# Mutating a minibinder against the lactose-specific IIa component

The target was the lactose-specific IIa component of the PTS system from Lactobacillales.

Target sequence: MSDTKKADTQRLMQLIVKSSKVTSLAMQSMKSALAGDLSSARELLDEAKAKGVEAHNIQTEMIQLEIKGEASSPTLLAVHAQDHFMNSHLLLEMVGIVVEQQKQMKALQERVIKLEQVGETHE

Starting binder sequence: NKDEEIEADFEKLVQTNRELRLARLILLAVSVSPDPPSSEELEEAIEIVERPIRRRDELDEKLFEVVEEDD

Predicted complex (target, then binder):
């Protein structure tokens, strides 16, 4: 078994693991935001972004090895890992949009509550 | 027999990835709609995405020995 094939397989497995973690954290962030817990949503989103950088670095290394002619031939595992990576990146971007929108909605709701309270507090 | 199981699992993985791509767009559309969904509609939309994610994670583990780590 060649060391190149073992290393490529290990990179593909790590890309899948990192991408799956991005997906999980992004979904947790979205759920927290939709439930109104924006502090947890932001923390989870930041964690998802950090994991996404790790996945991106693996993807970049794999591309660089392929350009240098040092990568194995494409496999179905490689296609699956790329699909994981691309889908996780898209989900991460979409969740970022949702979290920002929920933040703006909450800020608006808080201003409405303050306006209703002004009529109650004349002390 | 094993070959048939592996082929069926791989077909399921491909179908799951198709489901995820559509489900993510549906969840986004629900989440940003100006006509807000009920809590129950929102939970259903989230489950529509999470169920195929769980299925893909199970298939990844079965087919490729990918396991959850970094916890």
């Amino acid at each position: 078994m060649s060391d190149t094939k073992k290393a490529d397989t290990q990179r593909l497995m790590q890309l899948i693991v990192k991408s799956s973690k991005v997906t999980s954290l992004a979904m947790q962030s979205m759920k927290s935001a939709l439930a109104g817990d924006l502090s947890s949503a932001r923390e989870l989103l930041d964690e998802a972004k950090a994991k996404g950088v790790e996945a991106h670095n693996i993807q970049t290394e794999m591309i660089q090895l392929e350009i240098k002619g040092e990568a194995s031939s494409p496999t179905l595992l490689a296609v699956h890992a790329q699909d994981h990576f691309m889908n996780s990146h898209l989900l991460l971007e979409m969740v970022g949009i949702v979290v920002e929108q929920q933040k703006q909605m909450k800020a608006l709701q808080e201003r409405v509550i303050k306006l209703e309270q002004v009529g109650e507090t004349h002390e | 027999n094993k070959d048939e199981e592996i082929e069926a699992d791989f077909e399921k993985l491909v179908q799951t990835n198709r489901e995820l791509r559509l489900a993510r767009l549906i969840l986004l559309a629900v989440s940003v709609s100006p006509d807000p969904p009920s809590s129950e509609e929102l939970e259903e939309a989230i489950e529509i995405v999470e169920r195929p994610i769980r299925r893909r994670d199970e298939l990844d583990e079965k087919l490729f020995e990918v396991v959850e780590e970094d916890d």

All structures and binding effects described here were predicted by computation, and none were measured.

## Val14→Ile and Asp60→Glu

The Val14→Ile and Asp60→Glu changes were predicted to hurt binding relative to the starting design, which served as the baseline. Each added one carbon to a side chain, in the binder's first and second helix respectively. Neither baseline nor mutant had a reliably placed complex, so contacts could not explain the difference.

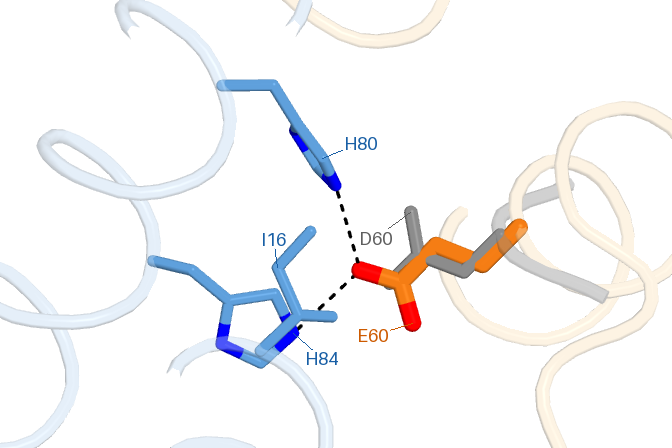
Binder Asp60→Glu is shown with target Ile16, His80 and His84, with the old side chain in gray, the new one in orange and target residues in blue. These views use one predicted model apiece and draw its polar contacts as dashes; the text goes by what most predictions agree on, which may be fewer bonds.

## Glu50→Arg and Arg56→Glu

For Glu50→Arg with Arg56→Glu, the predicted effect on binding was a decrease. The mutations reversed two charges on the binder's second helix while preserving its net charge. Its position on the target remained uncertain, and the baseline was retained.

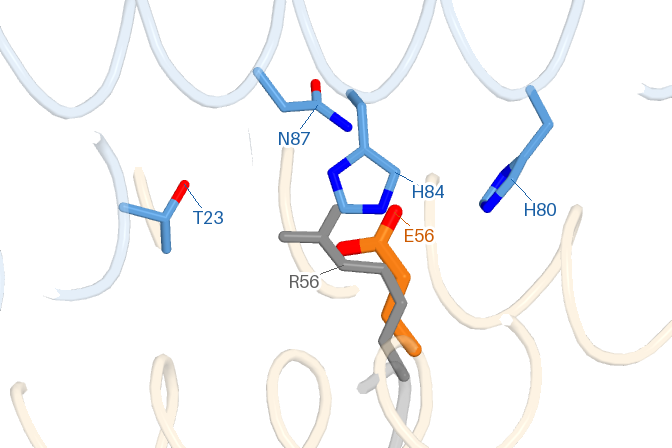
Binder Arg56→Glu is shown with target Thr23, His80, His84 and Asn87.

## Ile53→Arg

Introducing Ile53→Arg into the binder lowered its predicted affinity. A branched hydrocarbon on the second helix became a long, positively charged side chain. With no dependable pose before or after, the loss could not be traced to an interaction.

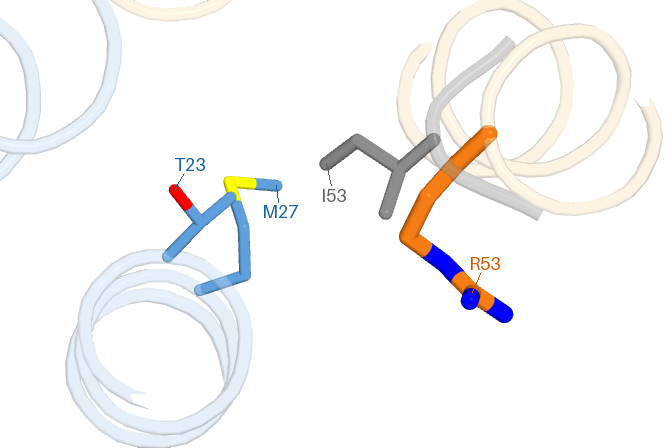
Binder Ile53→Arg is shown with target Thr23 and Met27.

## Leu42→Trp and Glu50→Val

The Leu42→Trp and Glu50→Val changes hurt modelled binding. They gave the binder's second helix a bulky ring and removed a negative charge, but this greasier surface still found no well-defined place on the target.

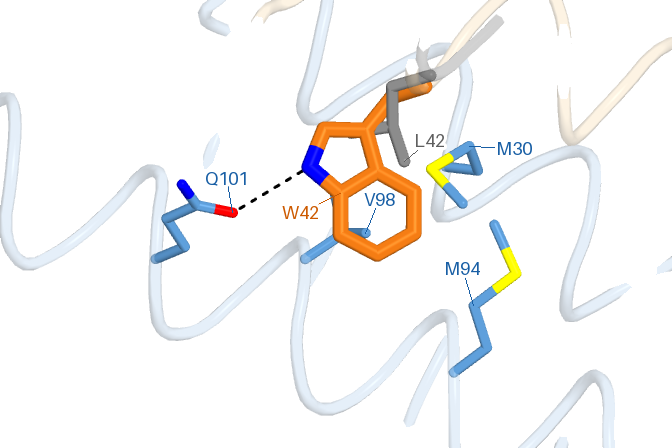
Binder Leu42→Trp is shown with target Met30, Met94, Val98 and Gln101, with the old binder laid onto the new pose.

## Arg21→Lys and Asp60→Phe

The computed result of Arg21→Lys with Asp60→Phe was a decrease in binding. The first mutation conserved a positive charge on the binder's first helix, and the second replaced an acid with an aromatic ring on its neighbor. The pose was again unresolved, leaving the starting design as the baseline.

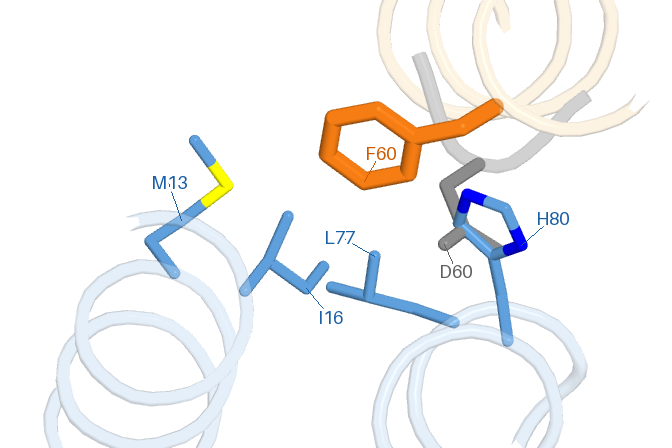
Binder Asp60→Phe is shown with target Met13, Ile16, Leu77 and His80, with the old binder superimposed on the new pose.

## Leu28→Phe and Val67→Ile

Introducing Leu28→Phe and Val67→Ile raised the binder's predicted affinity. Where the baseline had no reliable pose, the mutant settled against the target's helices. Binder Phe28, on the first helix, lay against target Met94 and Ile97, while binder Ile67, on the second, met target Met13 and Leu77.

Both mutations enlarged a nonpolar side chain, and both new residues rested on nonpolar patches. Better filling of those patches may have anchored the binder, although the two contributions could not be separated. This mutant became the baseline.

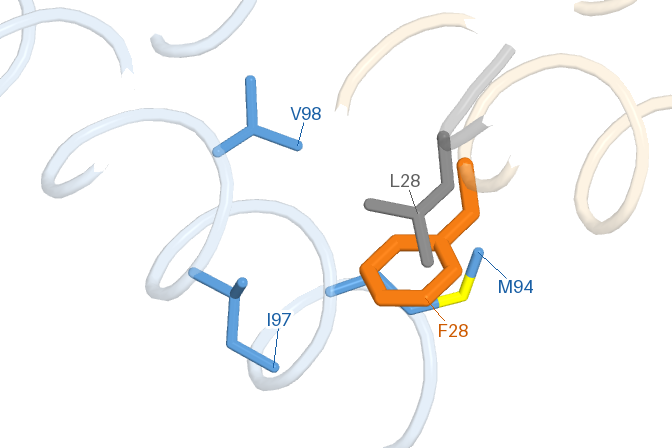
Binder Leu28→Phe is shown with target Met94, Ile97 and Val98.

## Leu27→Lys and Glu50→Tyr

The Leu27→Lys and Glu50→Tyr changes were expected to hurt binding. In the baseline, binder Leu27 on the first helix touched target Met30, and binder Glu50 on the second lay against target Met27 and Lys31, forming a salt bridge with the lysine. In the mutant the pose shifted: Lys27 met target Ile97, and Tyr50 contacted target Met27 and Leu91, with no salt bridge.

Binder Leu13 also left target His80, and binder Arg24 lost its hydrogen bond and packing with target Asn87. Binder Ile6 gained contact with target Lys49 and Ala50, but binder Asp3 approached the like charge of target Asp46. The new arrangement apparently offered less than it sacrificed, and neither mutation was kept.

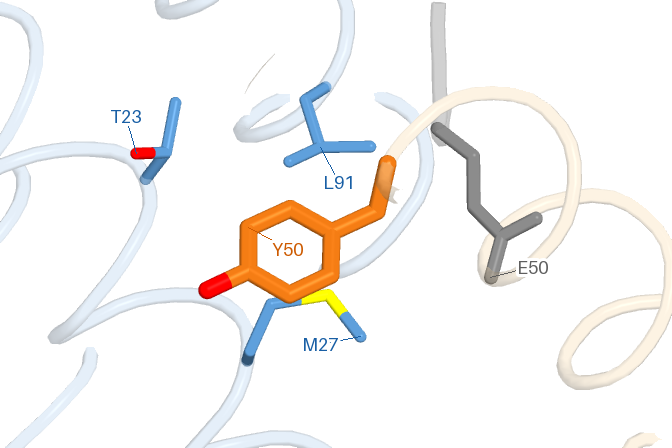
Binder Glu50→Tyr is shown with target Thr23, Met27 and Leu91, with the old binder laid onto the new pose.

## Phe64→Arg

For Phe64→Arg, the predicted change in binding was a decrease. On the binder's second helix, Phe64 had covered target Met13, Ile16 and Val17, whereas arginine reached only Met13. Elsewhere, binder Phe28 gained target Val98 and binder Glu50 lost target Met27. A flexible, charged side chain was probably a poor substitute for a broad ring on this hydrophobic patch, so Phe64 stayed.

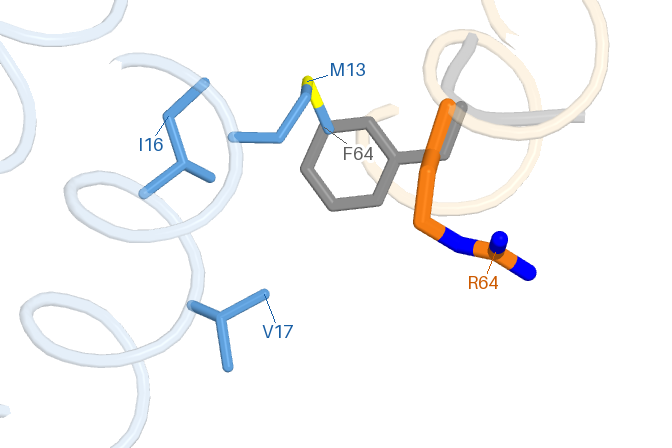
Binder Phe64→Arg is shown with target Met13, Ile16 and Val17.

## Arg24→Met

Introducing Arg24→Met into the binder greatly raised its predicted affinity. Arg24, on the first helix, had rested against target Asn87 and hydrogen-bonded to it. Methionine instead nestled against target Leu90 and Leu91. New contacts also formed along that binder helix: Phe10 with target Leu77, Arg21 with target Asn87, and Phe28 with target Val98.

Methionine is flexible like arginine but carries no charge to be stripped of water beside leucines. That match probably let the helix seat more closely, outweighing the lost hydrogen bond. The mutation joined Phe28 and Ile67 in the new baseline.

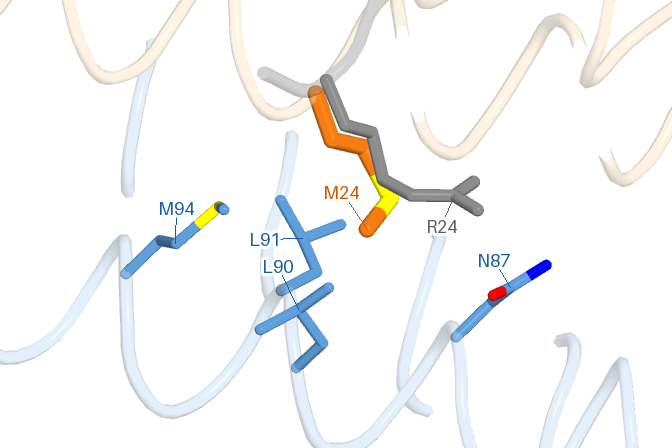
Binder Arg24→Met is shown with target Asn87, Leu90, Leu91 and Met94.

## Asn17→Asp

The Asn17→Asp change was roughly neutral for predicted binding. On the binder's first helix, Asn17 had hydrogen-bonded to target His80 and touched target Asp83. Aspartate lost these interactions and placed a negative charge near Asp83, whose salt bridge with binder Arg21 also disappeared. The contacts looked less favorable and did not explain the unchanged outcome. The baseline kept Asn17.

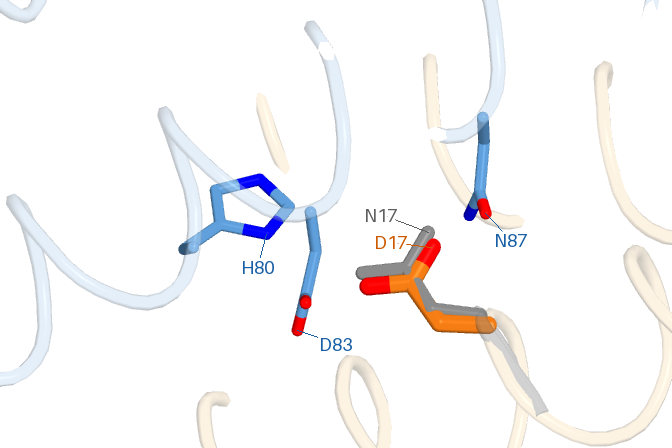
Binder Asn17→Asp is shown with target His80, Asp83 and Asn87.

## Arg21→Lys and Ser31→Asp

The computed effect of Arg21→Lys with Ser31→Asp was a large decrease in binding. Both positions lay on the binder's first helix. Lys21 preserved arginine's salt bridge to target Asp83 and its contact with target Asn87, and Asp31 touched target Val98 as serine had.

Nearby, however, binder Phe28 lost target Ile97 and Val98, and binder Leu27 lost target Met27. New contacts from binder Met24 to target Met94 and binder Glu50 to target Lys31 evidently did not compensate. A carboxylate beside valine may have disturbed the hydrophobic packing, but Asp31 was not tested alone. Both mutations were discarded.

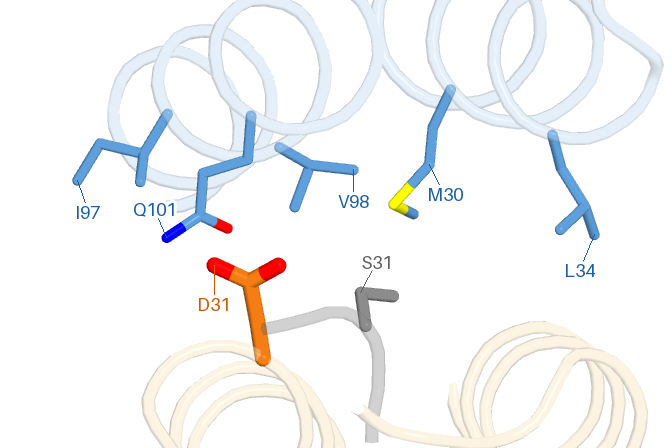
Binder Ser31→Asp is shown with target Met30, Leu34, Ile97, Val98 and Gln101.

## Phe10→Leu and Asn17→Asp

Introducing Phe10→Leu and Asn17→Asp into the binder's first helix left its predicted affinity about the same. Leu10 contacted target Leu76 and Leu77 just as phenylalanine had, suggesting that this patch did not require a ring. Asp17 again sat near the like charge of target Asp83, but here it retained its packing there and the hydrogen bond to target His80. It also gained a hydrogen bond, involving backbone, to target Asn87. Binder Phe64 lost target Val17, and the baseline stood.

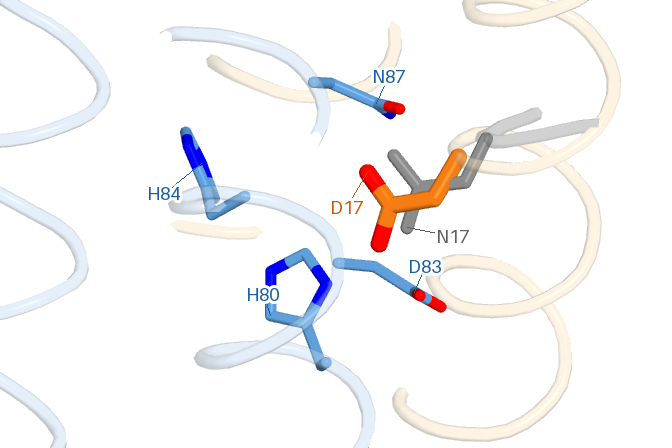
Binder Asn17→Asp is shown with target His80, Asp83, His84 and Asn87.

## Leu25→Ala and Leu27→Tyr

The Leu25→Ala and Leu27→Tyr changes were predicted to hurt binding severely. On the binder's first helix, position 25 only grazed target Met94 as either leucine or alanine. Leu27 had lain against target Met27 and Met30, while tyrosine kept only Met30. Binder Ile53 picked up target Met27, and binder Glu50 packed against target Lys31.

These modest rearrangements did not fully explain so large a loss. Tyrosine may have fitted the methionines poorly, or alanine may have weakened the binder's own packing. Both leucines were retained.

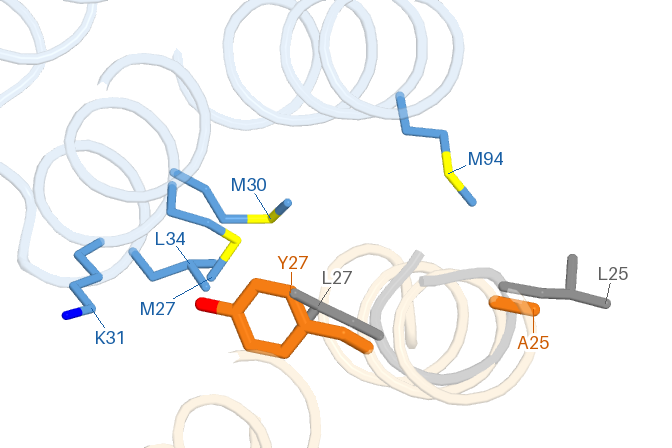
Binder Leu27→Tyr and Leu25→Ala are shown with target Met27, Met30, Lys31, Leu34 and Met94.

## Asn17→Asp and Ile26→Thr

For Asn17→Asp with Ile26→Thr, both on the binder's first helix, the predictions showed essentially no change in binding. Position 26 made no persistent contact with the target as either residue. Asp17 behaved as it had alone, giving up the hydrogen bond to target His80 and sitting near target Asp83, which lost its salt bridge to binder Arg21. This polar region appeared tolerant of the substitution, but the mutant offered no gain and was not adopted.

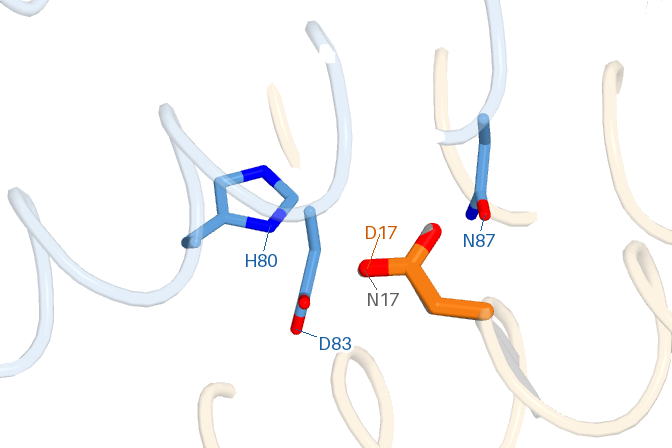
Binder Asn17→Asp is shown with target His80, Asp83 and Asn87.

## Glu50→Pro and Arg56→Tyr

Introducing Glu50→Pro and Arg56→Tyr sharply lowered the binder's predicted affinity. On its second helix, Glu50 had formed a salt bridge with target Lys31, while Arg56 had lain against target His80 and His84 and hydrogen-bonded to the latter. The mutant could no longer be placed reliably on the target. Proline lacks the backbone NH needed within a helix and may have distorted this one, though losing the arginine could also have mattered. The baseline was unchanged.

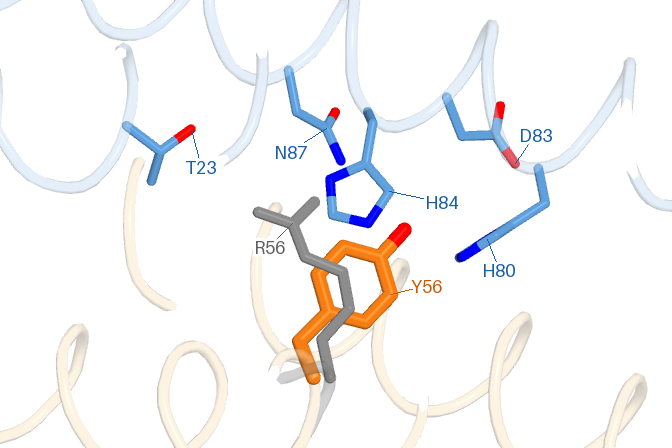
Binder Arg56→Tyr is shown with target Thr23, His80, Asp83, His84 and Asn87.

## Ile53→Arg

The Ile53→Arg change hurt predicted binding on this baseline, as it had on the starting design. Ile53, on the binder's second helix, had touched target Thr23. Arginine kept that contact and reached target Ser24, and binder Glu50 gained packing with target Lys31. Added contact thus did not mean improvement. Arginine formed no salt bridge with the target, so partly burying its charge may have cost more than it returned. Ile53 stayed.

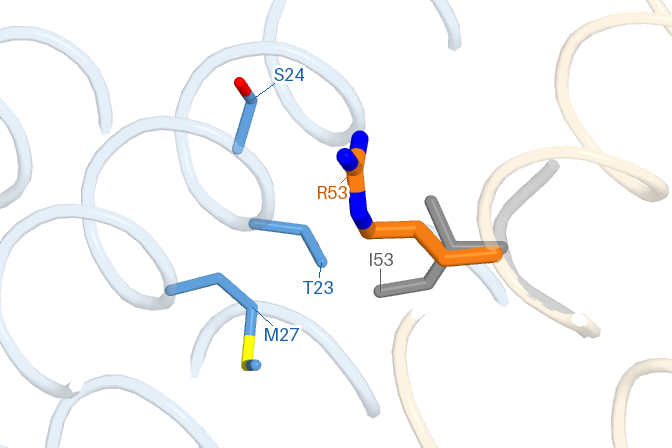
Binder Ile53→Arg is shown with target Thr23, Ser24 and Met27.

## Leu63→Phe and Phe64→Lys

The predicted effect of Leu63→Phe with Phe64→Lys was a decrease in binding. On the binder's second helix, Leu63 had brushed target Leu77 and His80, but Phe63 found no lasting partner. Lys64 kept target Met13 and lost Ile16 and Val17, and binder Phe10 lost target Leu77. The resemblance to Phe64→Arg suggested that uncovering the hydrophobic patch contributed, although Phe63 could have shared responsibility. Neither mutation was kept.

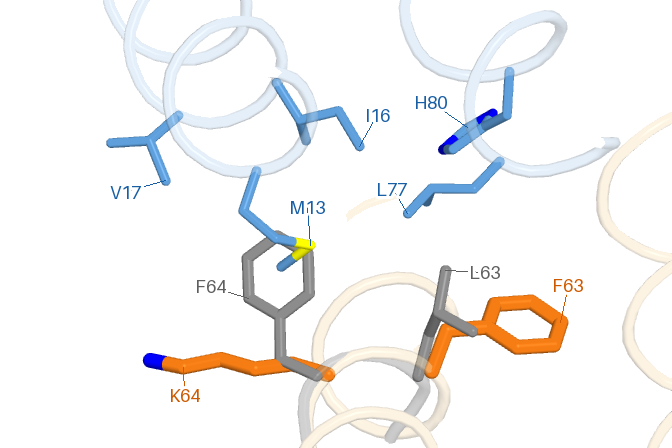
Binder Phe64→Lys and Leu63→Phe are shown with target Met13, Ile16, Val17, Leu77 and His80.

## The resulting design

The best design carried Arg24→Met, Leu28→Phe and Val67→Ile. It had a confidently modelled interface and was predicted to bind far better than the starting design.

Final binder sequence: NKDEEIEADFEKLVQTNRELRLAMLILFAVSVSPDPPSSEELEEAIEIVERPIRRRDELDEKLFEVIEEDD

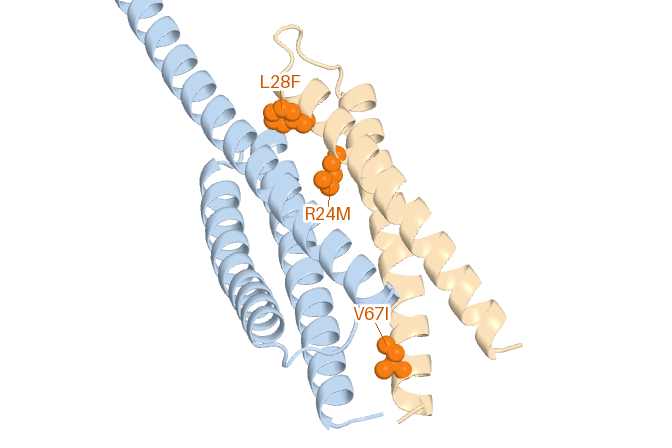
The whole final complex is shown with the target in pale blue, the binder in pale orange and the side chains that differ from the start as orange spheres.

## What the predictions favored against this target

The predictions favored nonpolar side chains over the target's hydrophobic patches. Binder Met24 covered target Leu90 and Leu91, Phe28 covered target Met94, Ile97 and Val98, and Leu27 met target Met27 and Met30. Toward the other end, binder Phe64 and Ile67 covered target Met13, Ile16, Val17 and Leu77, while position 10 accepted phenylalanine or leucine against target Leu76 and Leu77. Single mutations gave the clearest support for methionine at 24, phenylalanine at 64 and isoleucine at 53, each over arginine.

Polar residues in the best model had complementary partners. Binder Arg56 and Asp60 hydrogen-bonded within the target's His80 and His84 pair, and binder Arg21, Glu50 and Asp71 formed salt bridges with target Asp83, Lys31 and Lys6, respectively. Their individual importance was not established, and binder position 17 tolerated asparagine or aspartate.

The predictions argued against positive charges at binder positions 24, 53 and 64. Less certainly, because the mutations came in pairs, they disfavored lysine or tyrosine at 27, aspartate at 31, and replacing Glu50, especially with a helix-breaking proline.